# Editing a minibinder for a helix-turn-helix regulator

The target is a helix-turn-helix transcriptional regulator from Actinomycetes.

Target sequence: MRTIQMQWNLRQVMADRGMFQTSELLPLLEERGIHLTREHVYRLVTKTPQRLNTEVLVALCDALACTPNDLIEPVVTEQRATRTGTRNEGGPKIGSIRPVRAVIRRPDGVDE

Starting binder: QSEKDIIFAKFDRAWRRYMRRAARAGGDRALRRRLWEELEREDDRLLEEMDRVEAEEEAEEEQQ

The two are predicted to dock like this:
Amino acid sequence: MRTIQMQWNLRQVMADRGMFQTSELLPLLEERGIHLTREHVYRLVTKTPQRLNTEVLVALCDALACTPNDLIEPVVTEQRATRTGTRNEGGPKIGSIRPVRAVIRRPDGVDE
Amino acid sequence: QSEKDIIFAKFDRAWRRYMRRAARAGGDRALRRRLWEELEREDDRLLEEMDRVEAEEEAEEEQQ
């Protein structure tokens, strides 16, 4: 059985581009015709959205110079009907929690 | 809006603190994961504060 989950990487992508304040995202979205409240933008950065407007998605991609794949990461878990204590929440922390490698990457000083 | 501004500043401060500490952690994956979990807990607490402030504003509007 395959389980598909979604990991929302907006905050990590922002950090990779040196954007350390959520308030920096507001004017970028406004320039692209996206009018969200400051509260909504903070929720978007800090939590996985349950519904995401596709116009917001493409505006984020343009503002951050990334692709939808950079923001939305499918996480596939294949279960072989083994019961190693788990749904695999047991010992090994492979349960797609946080963070995936890409999501914790910092600028490594290869910045221009 | 001063309460909201304080909450927003706390969000930004928590993020900057995480970024600084994660950079110092280097390749220590267990420490970076712990720091991320601390950030998430702080974010959750701040979102709850935001929800309370929004509820108070709604109540005040209905009384006007």

All structures and binding effects here are predictions from evaluating computer-built interfaces, not measurements.

## Phe8 to Tyr, Arg33 to Trp, Asp43 to Asn

Problem: Binder Phe8 rests against target Arg38, Glu39 and Tyr42, and Arg33 has no steady partner. Asp43 forms a salt bridge with target Arg11 and touches Thr46. How does this mutant fare?

Solution: The modelled interaction gets much weaker, so the starting design stays. No reliable pose emerges to show which edit is responsible.

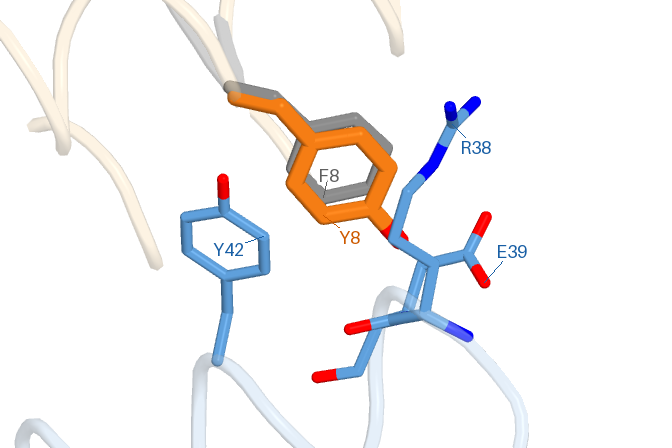
Phe8 to Tyr, overlaid on the earlier pose, with the old side chain gray, the new one orange, and target Arg38, Glu39 and Tyr42 blue. These views use one predicted model apiece and draw its polar contacts as dashes; the text goes by what most predictions agree on, which may be fewer bonds.

## Phe11 to Leu, Arg33 to Trp, Trp36 to Tyr

Problem: Binder Phe11 contacts target Tyr42 and Thr46, Arg33 lacks a partner, and Trp36 grazes target Arg11 and Gln12. Does rearranging the aromatics help?

Solution: The modelled interaction gets stronger, and all three edits carry forward. The binder shifts, with Leu11 against target Tyr42, while Trp33 and Tyr36 meet target Pro92 and Pro99, respectively. Aromatic rings stack well on proline, which may contribute.

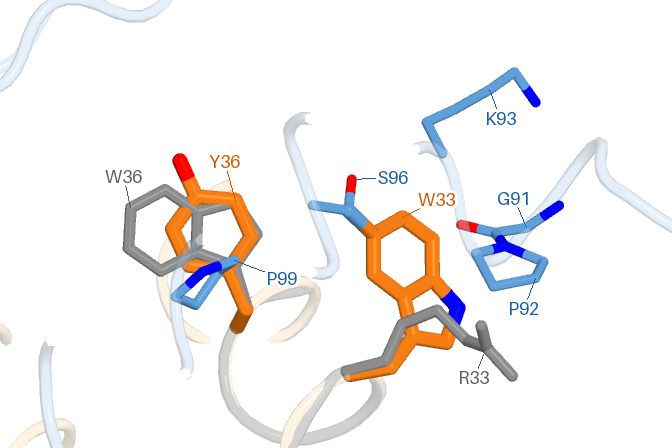
Arg33 to Trp and Trp36 to Tyr near target Pro92 and Pro99, with the old binder overlaid on the new pose.

## Leu11 to Phe, Tyr18 to Thr, Asp51 to Leu

Problem: Binder Leu11 touches target Tyr42, Tyr18 brushes target Pro99 and Ala102, and Asp51 pairs with target Arg43. What happens when all three change?

Solution: The predicted effect is strongly negative, and the edits are dropped. Losing the salt bridge may matter, but the pose is too uncertain to tell.

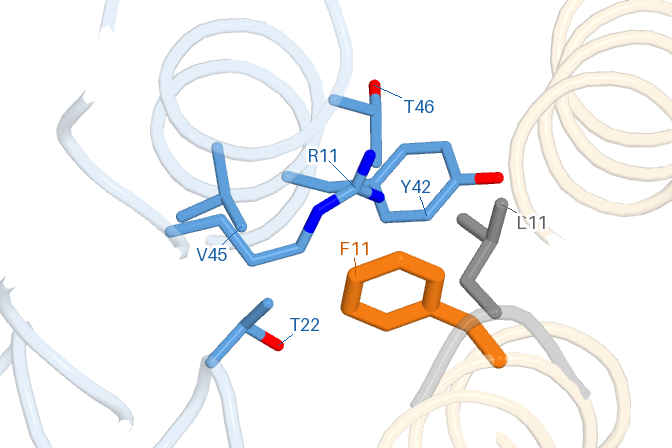
Leu11 to Phe near target Tyr42, Val45 and Thr46.

## Glu40 to Met

Problem: Glu40, in the binder's second helix, makes no lasting target contact. Does a nonpolar replacement matter?

Solution: The modelled interaction gets far weaker, so Glu40 stays. The mutant cannot be placed reliably, and the contacts do not explain why.

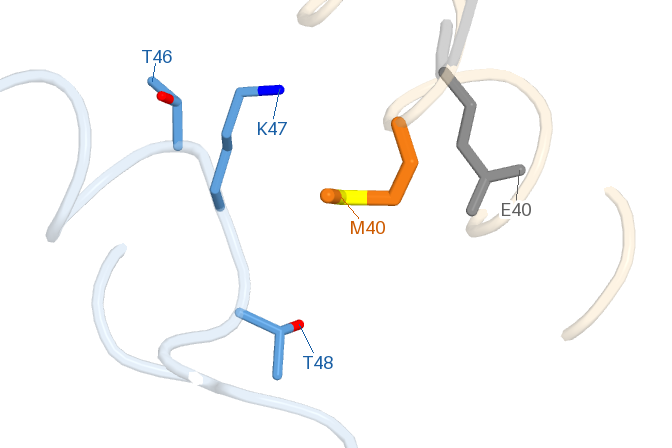
Glu40 to Met near target Thr46, Lys47 and Thr48.

## Phe8 to Tyr, Arg16 to Pro, Ala23 to Ser

Problem: In the binder's first helix, Phe8 lies against target Arg38, Glu39 and Tyr42. Arg16 touches target Phe20 and hydrogen-bonds to its backbone, while Ala23 has no steady contact. What do these edits do?

Solution: The modelled interaction weakens, and none is kept. Tyr8 adds a hydrogen bond to the target's Glu39 backbone, but Pro16 only skims target Phe20 and Gln21, and binder Lys4 loses its salt bridge as the pose shifts. Proline may also distort the helix.

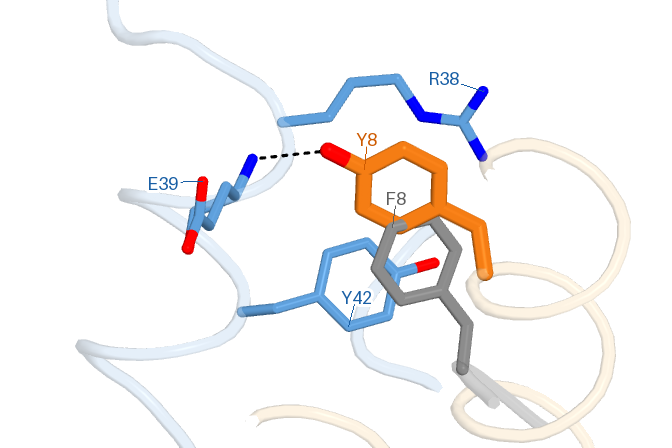
Phe8 to Tyr beside target Arg38, Glu39 and Tyr42.

## Asp5 to Tyr, Trp15 to Tyr, Asp51 to Ala

Problem: Binder Asp5 and Asp51 pair with target Arg38 and Arg43, respectively, and Trp15 leans on target Arg11 and Ala15. Which way does this mutant go?

Solution: The predicted effect is strongly negative, with no dependable pose, and the mutant is set aside. Removing acidic partners of the target's arginines is a plausible cause.

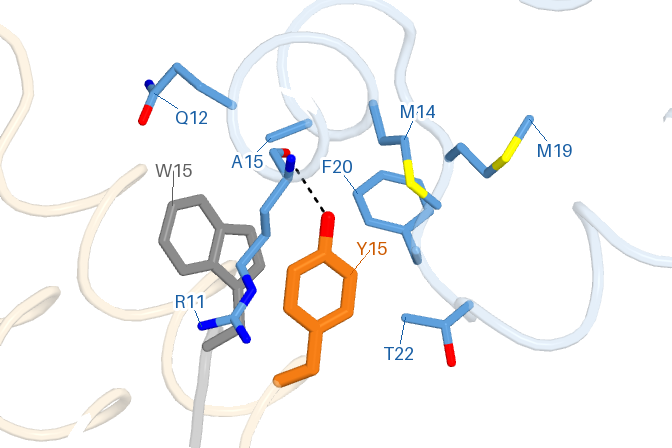
Trp15 to Tyr near target Arg11, Ala15 and Phe20.

## Lys4 to Arg, Ala22 to Met, Asp44 to Trp

Problem: Binder Lys4 and Asp44 form salt bridges with target Glu39 and Lys47, respectively, and Ala22 has no regular partner. Do larger side chains suit these positions?

Solution: A much weaker modelled interaction leaves the best design so far unchanged. The pose is unresolved. Arginine preserves its position's charge and tryptophan does not, so losing Asp44 is one suspect.

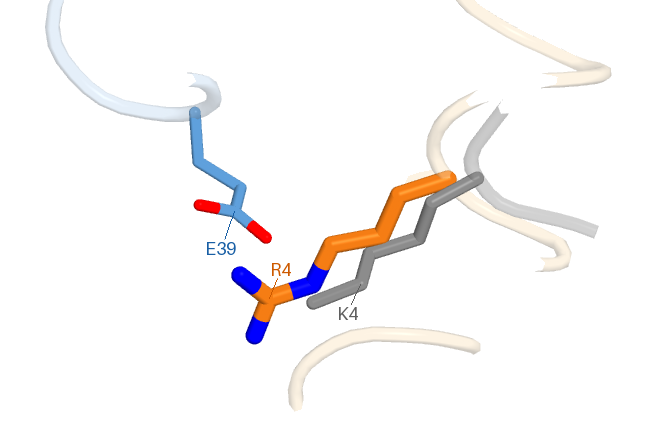
Lys4 to Arg near target Glu39, overlaid on the earlier pose.

## Met19 to Leu

Problem: Met19, in the binder's first helix, sits against target Ala15 and Phe20. How does a shorter, branched side chain do?

Solution: The predicted effect is positive, and Leu19 is kept. In a shifted pose it only grazes target Gln12, Ala15 and Phe20, so its contacts offer no clear explanation.

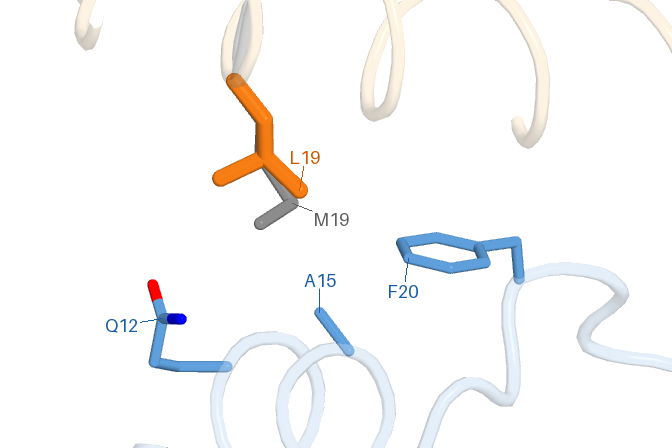
Met19 to Leu near target Gln12, Ala15 and Phe20, with the old binder overlaid on the new pose.

## Phe8 to Tyr

Problem: Binder Phe8 still contacts target Arg38, Glu39 and Tyr42. What does adding a hydroxyl do by itself?

Solution: The modelled interaction gets much weaker, and Phe8 stays. Tyr8 keeps those neighbors and hydrogen-bonds to the target's Glu39 backbone, but the binder shifts. Accommodating the hydroxyl and stripping away its water may cost more than the bond returns.

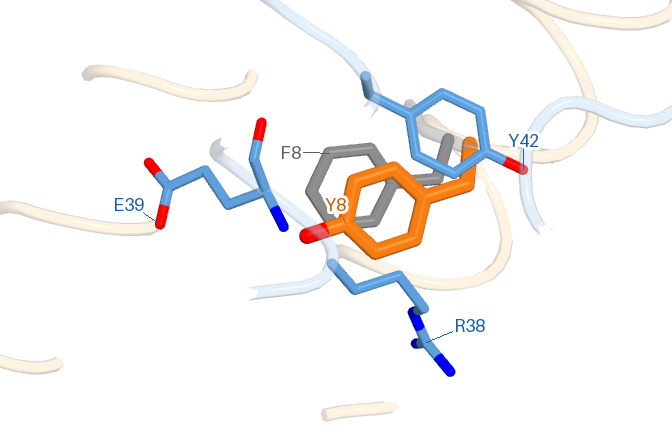
Phe8 to Tyr among target Arg38, Glu39 and Tyr42.

## Phe8 to Gly, Leu19 to Met, Glu40 to Tyr

Problem: Binder Phe8 covers target Arg38, Glu39 and Tyr42, Leu19 brushes target Gln12, Ala15 and Phe20, and Glu40 lacks a steady partner. What comes of removing one ring and adding another?

Solution: The predicted effect is strongly negative, and nothing carries forward. No trustworthy pose appears. Glycine cannot replace the ring's packing, a likely cost, though the other edits may contribute.

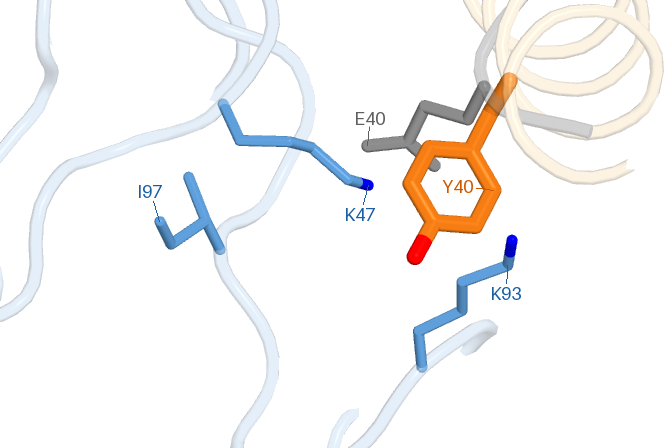
Glu40 to Tyr near target Lys47, Lys93 and Ile97, overlaid on the earlier pose.

## Phe8 to Leu, Tyr36 to Thr, Asp44 to Lys

Problem: Binder Phe8 meets target Arg38, Glu39 and Tyr42, Tyr36 touches target Pro99, and Asp44 pairs with target Lys47. How do two smaller side chains and a charge reversal fare?

Solution: The modelled interaction weakens sharply, and the edits are discarded. The pose is uncertain, but Lys44 could repel target Lys47, and the smaller residues may pack less well.

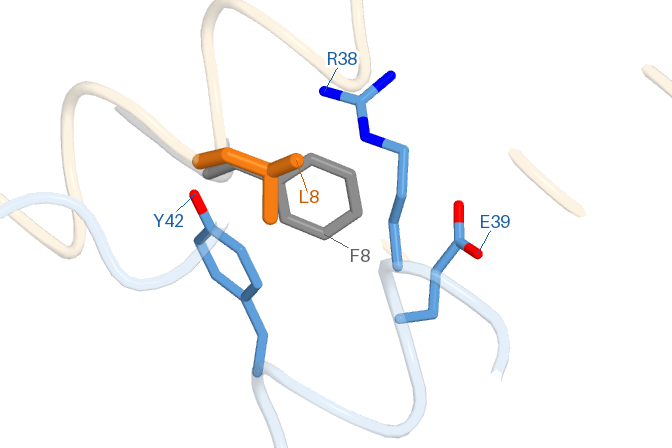
Phe8 to Leu beside target Arg38, Glu39 and Tyr42.

## Tyr36 to Trp, Glu37 to Gln, Glu54 to Met

Problem: Binder Tyr36 touches target Pro99, and Glu37 has no stable contact. Glu54 pairs with target Arg43 but also lies against the negatively charged target Glu39. What follows from a larger ring and fewer acids?

Solution: The modelled interaction strengthens, making this the best design so far. The pose shifts, and neither Trp36 nor Gln37 holds a steady contact. Met54 rests against target Glu39, so relief of charge repulsion may outweigh the lost salt bridge.

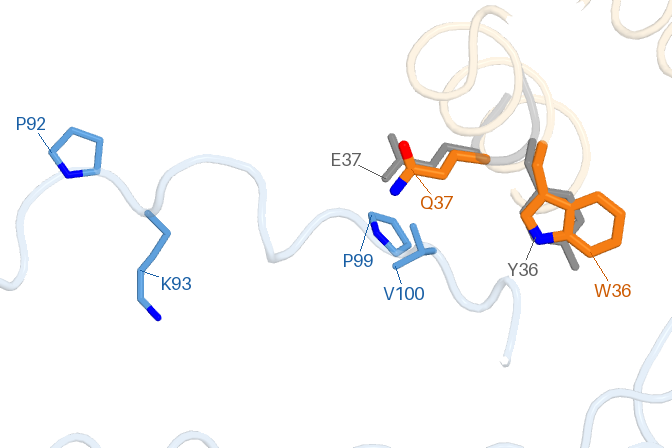
Tyr36 to Trp and Glu37 to Gln, with target Pro92, Lys93, Pro99 and Val100.

## Trp15 to Gly, Trp36 to Tyr, Asp43 to Asn

Problem: Binder Trp15 contacts target Arg11, Gln12 and Ala15, Trp36 has no steady partner, and Asp43 forms a salt bridge with target Arg11. What is the net effect?

Solution: The predicted effect is positive, and all three edits are kept. In a shifted pose, Tyr36 lies against target Gln7 and hydrogen-bonds to the target's Trp8 backbone and Thr48. Asn43 bonds to the target's Thr46 backbone. Gly15 hardly reaches target Arg11, which now pairs with binder Asp12. Removing the bulky Trp15 may permit this polar network, but no edit can be credited alone.

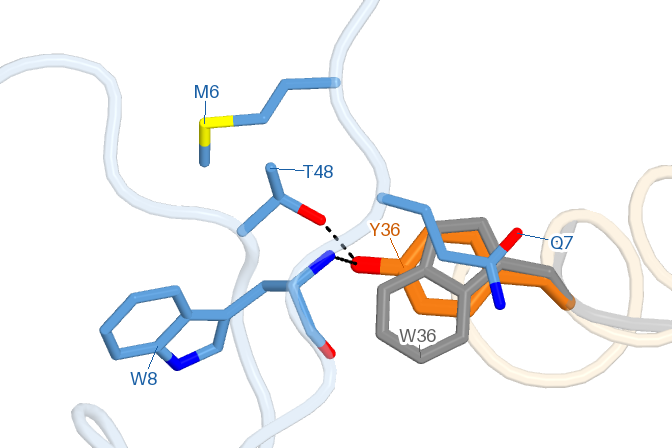
Trp36 to Tyr near target Gln7, Trp8 and Thr48, with the old binder overlaid on the new pose.

## Glu40 to Met

Problem: Binder Glu40 now hydrogen-bonds to target Thr48. How does methionine do in this setting?

Solution: The modelled interaction gets far weaker, so Glu40 remains. Met40 finds no lasting contact, the pose moves, and binder Tyr18 loses its hydrogen bond to target Gln7. The missing bonds may contribute, but this edit was also unfavorable before they existed.

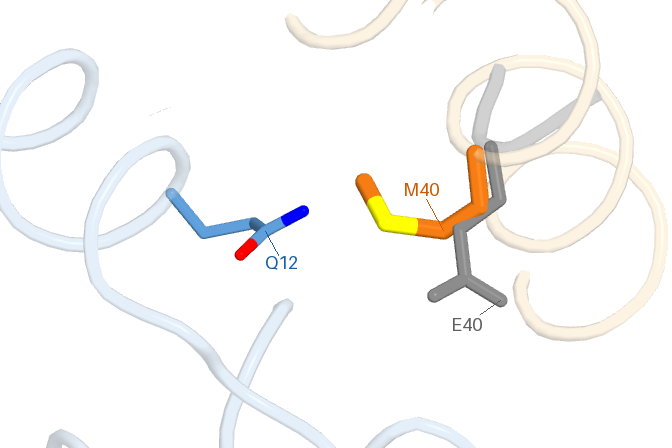
Glu40 to Met with target Gln12, the old binder overlaid on the new pose.

## Trp33 to Asn, Glu40 to Tyr, Asp51 to Ala

Problem: Binder Trp33 lies across target strand residues Gln5, Gln7 and Val75. Glu40 bonds to target Thr48, and Asp51 pairs with target Arg43. How do the replacements compare?

Solution: The predicted effect is negative, and the edits are dropped. Asn33 hydrogen-bonds to target Gln7, and Tyr40 to the backbones of target Trp8 and Val45, while Ala51 has no steady partner. The new bonds apparently do not repay the lost packing and salt bridge.

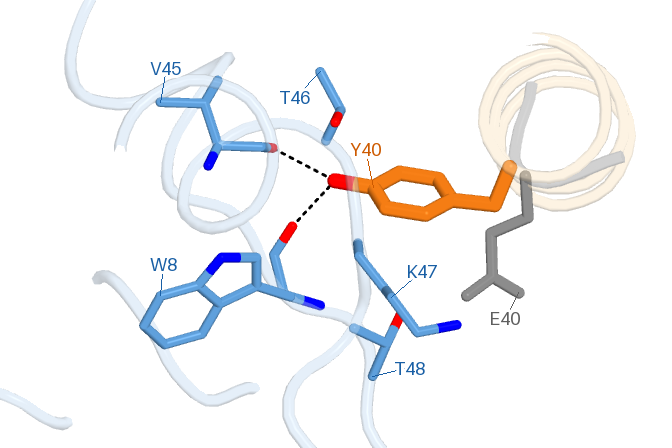
Glu40 to Tyr near target Trp8, Val45, Thr46, Lys47 and Thr48.

## Leu11 to Phe, Leu19 to Met, Trp33 to Arg

Problem: Binder Leu11 touches target Tyr42 and Thr46, Leu19 meets target Arg11 and Gln12, and Trp33 covers target Gln5, Gln7 and Val75. What if the starting residues return?

Solution: The modelled interaction becomes much weaker, and the best design so far stands. The original side chains may not suit the shifted interface, though no reliable pose confirms this.

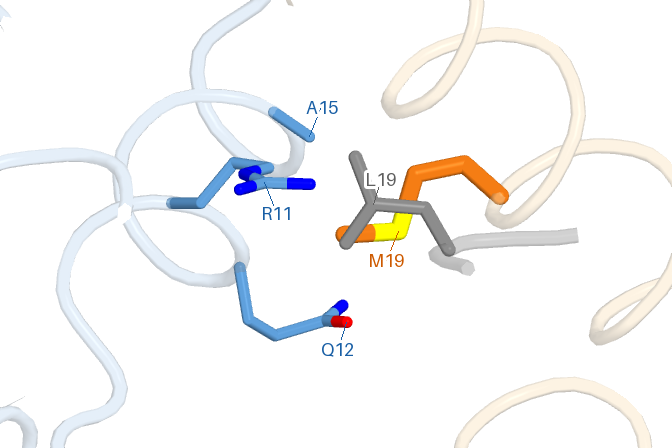
Leu19 to Met near target Arg11, Gln12 and Ala15.

## Phe8 to Trp, Tyr36 to Leu, Met54 to Tyr

Problem: Binder Phe8 contacts target Arg38, Glu39 and Tyr42, and Met54 also touches that Glu39. Tyr36 meets target Gln7 and bonds to target Trp8 and Thr48. Does redistributing bulk help?

Solution: The predicted effect is strongly negative, and the mutant is not kept. Its pose is unresolved. Leucine cannot make tyrosine's side-chain hydrogen bonds, and the larger rings may crowd target Glu39.

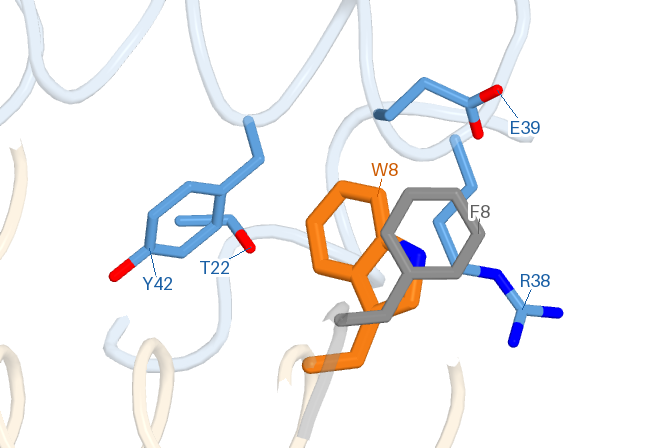
Phe8 to Trp near target Thr22, Arg38, Glu39 and Tyr42.

## The final design and what the target wants

The best design overall carries Phe11 to Leu, Trp15 to Gly, Met19 to Leu, Arg33 to Trp, Trp36 to Tyr, Glu37 to Gln, Asp43 to Asn and Glu54 to Met. Its modelled interaction is far stronger than the starting binder's.

Final binder: QSEKDIIFAKLDRAGRRYLRRAARAGGDRALRWRLYQELERENDRLLEEMDRVMAEEEAEEEQQ

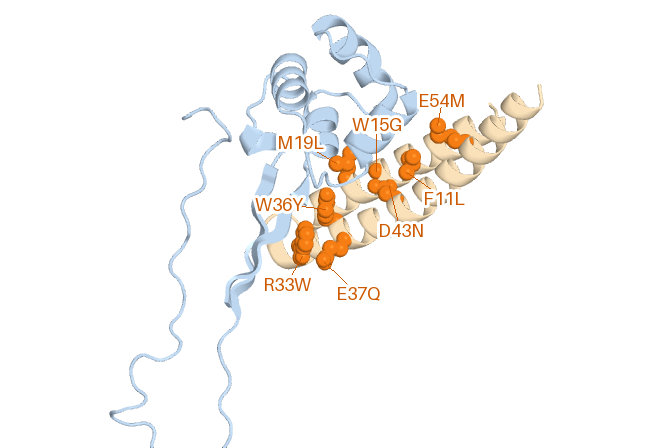
The final complex, with the target pale blue, the binder pale orange and the changed side chains as orange spheres.

On the binder's first helix, the predictions favor Phe8 and Leu11 packed against target Tyr42, Asp12 paired with target Arg11, and leucine at position 19. On the second, they favor a broad Trp33 ring over the target's strands, plus hydrogen bonds from Tyr36, Glu40 and Asn43 to the target's Trp8, Thr46 and Thr48 region.

They also favor complementary charges: binder Lys4 with target Glu39, and binder Asp5, Asp44 and Asp51 with target Arg38, Lys47 and Arg43, respectively. Binder position 54, beside target Glu39, appears to suit a neutral side chain.

The predictions argue against tyrosine at position 8 and methionine at position 40, each tested alone. Removing the acids at positions 5, 44 and 51 also looks unfavorable, though that inference, like most of these preferences, rests on combined edits and modelled contacts.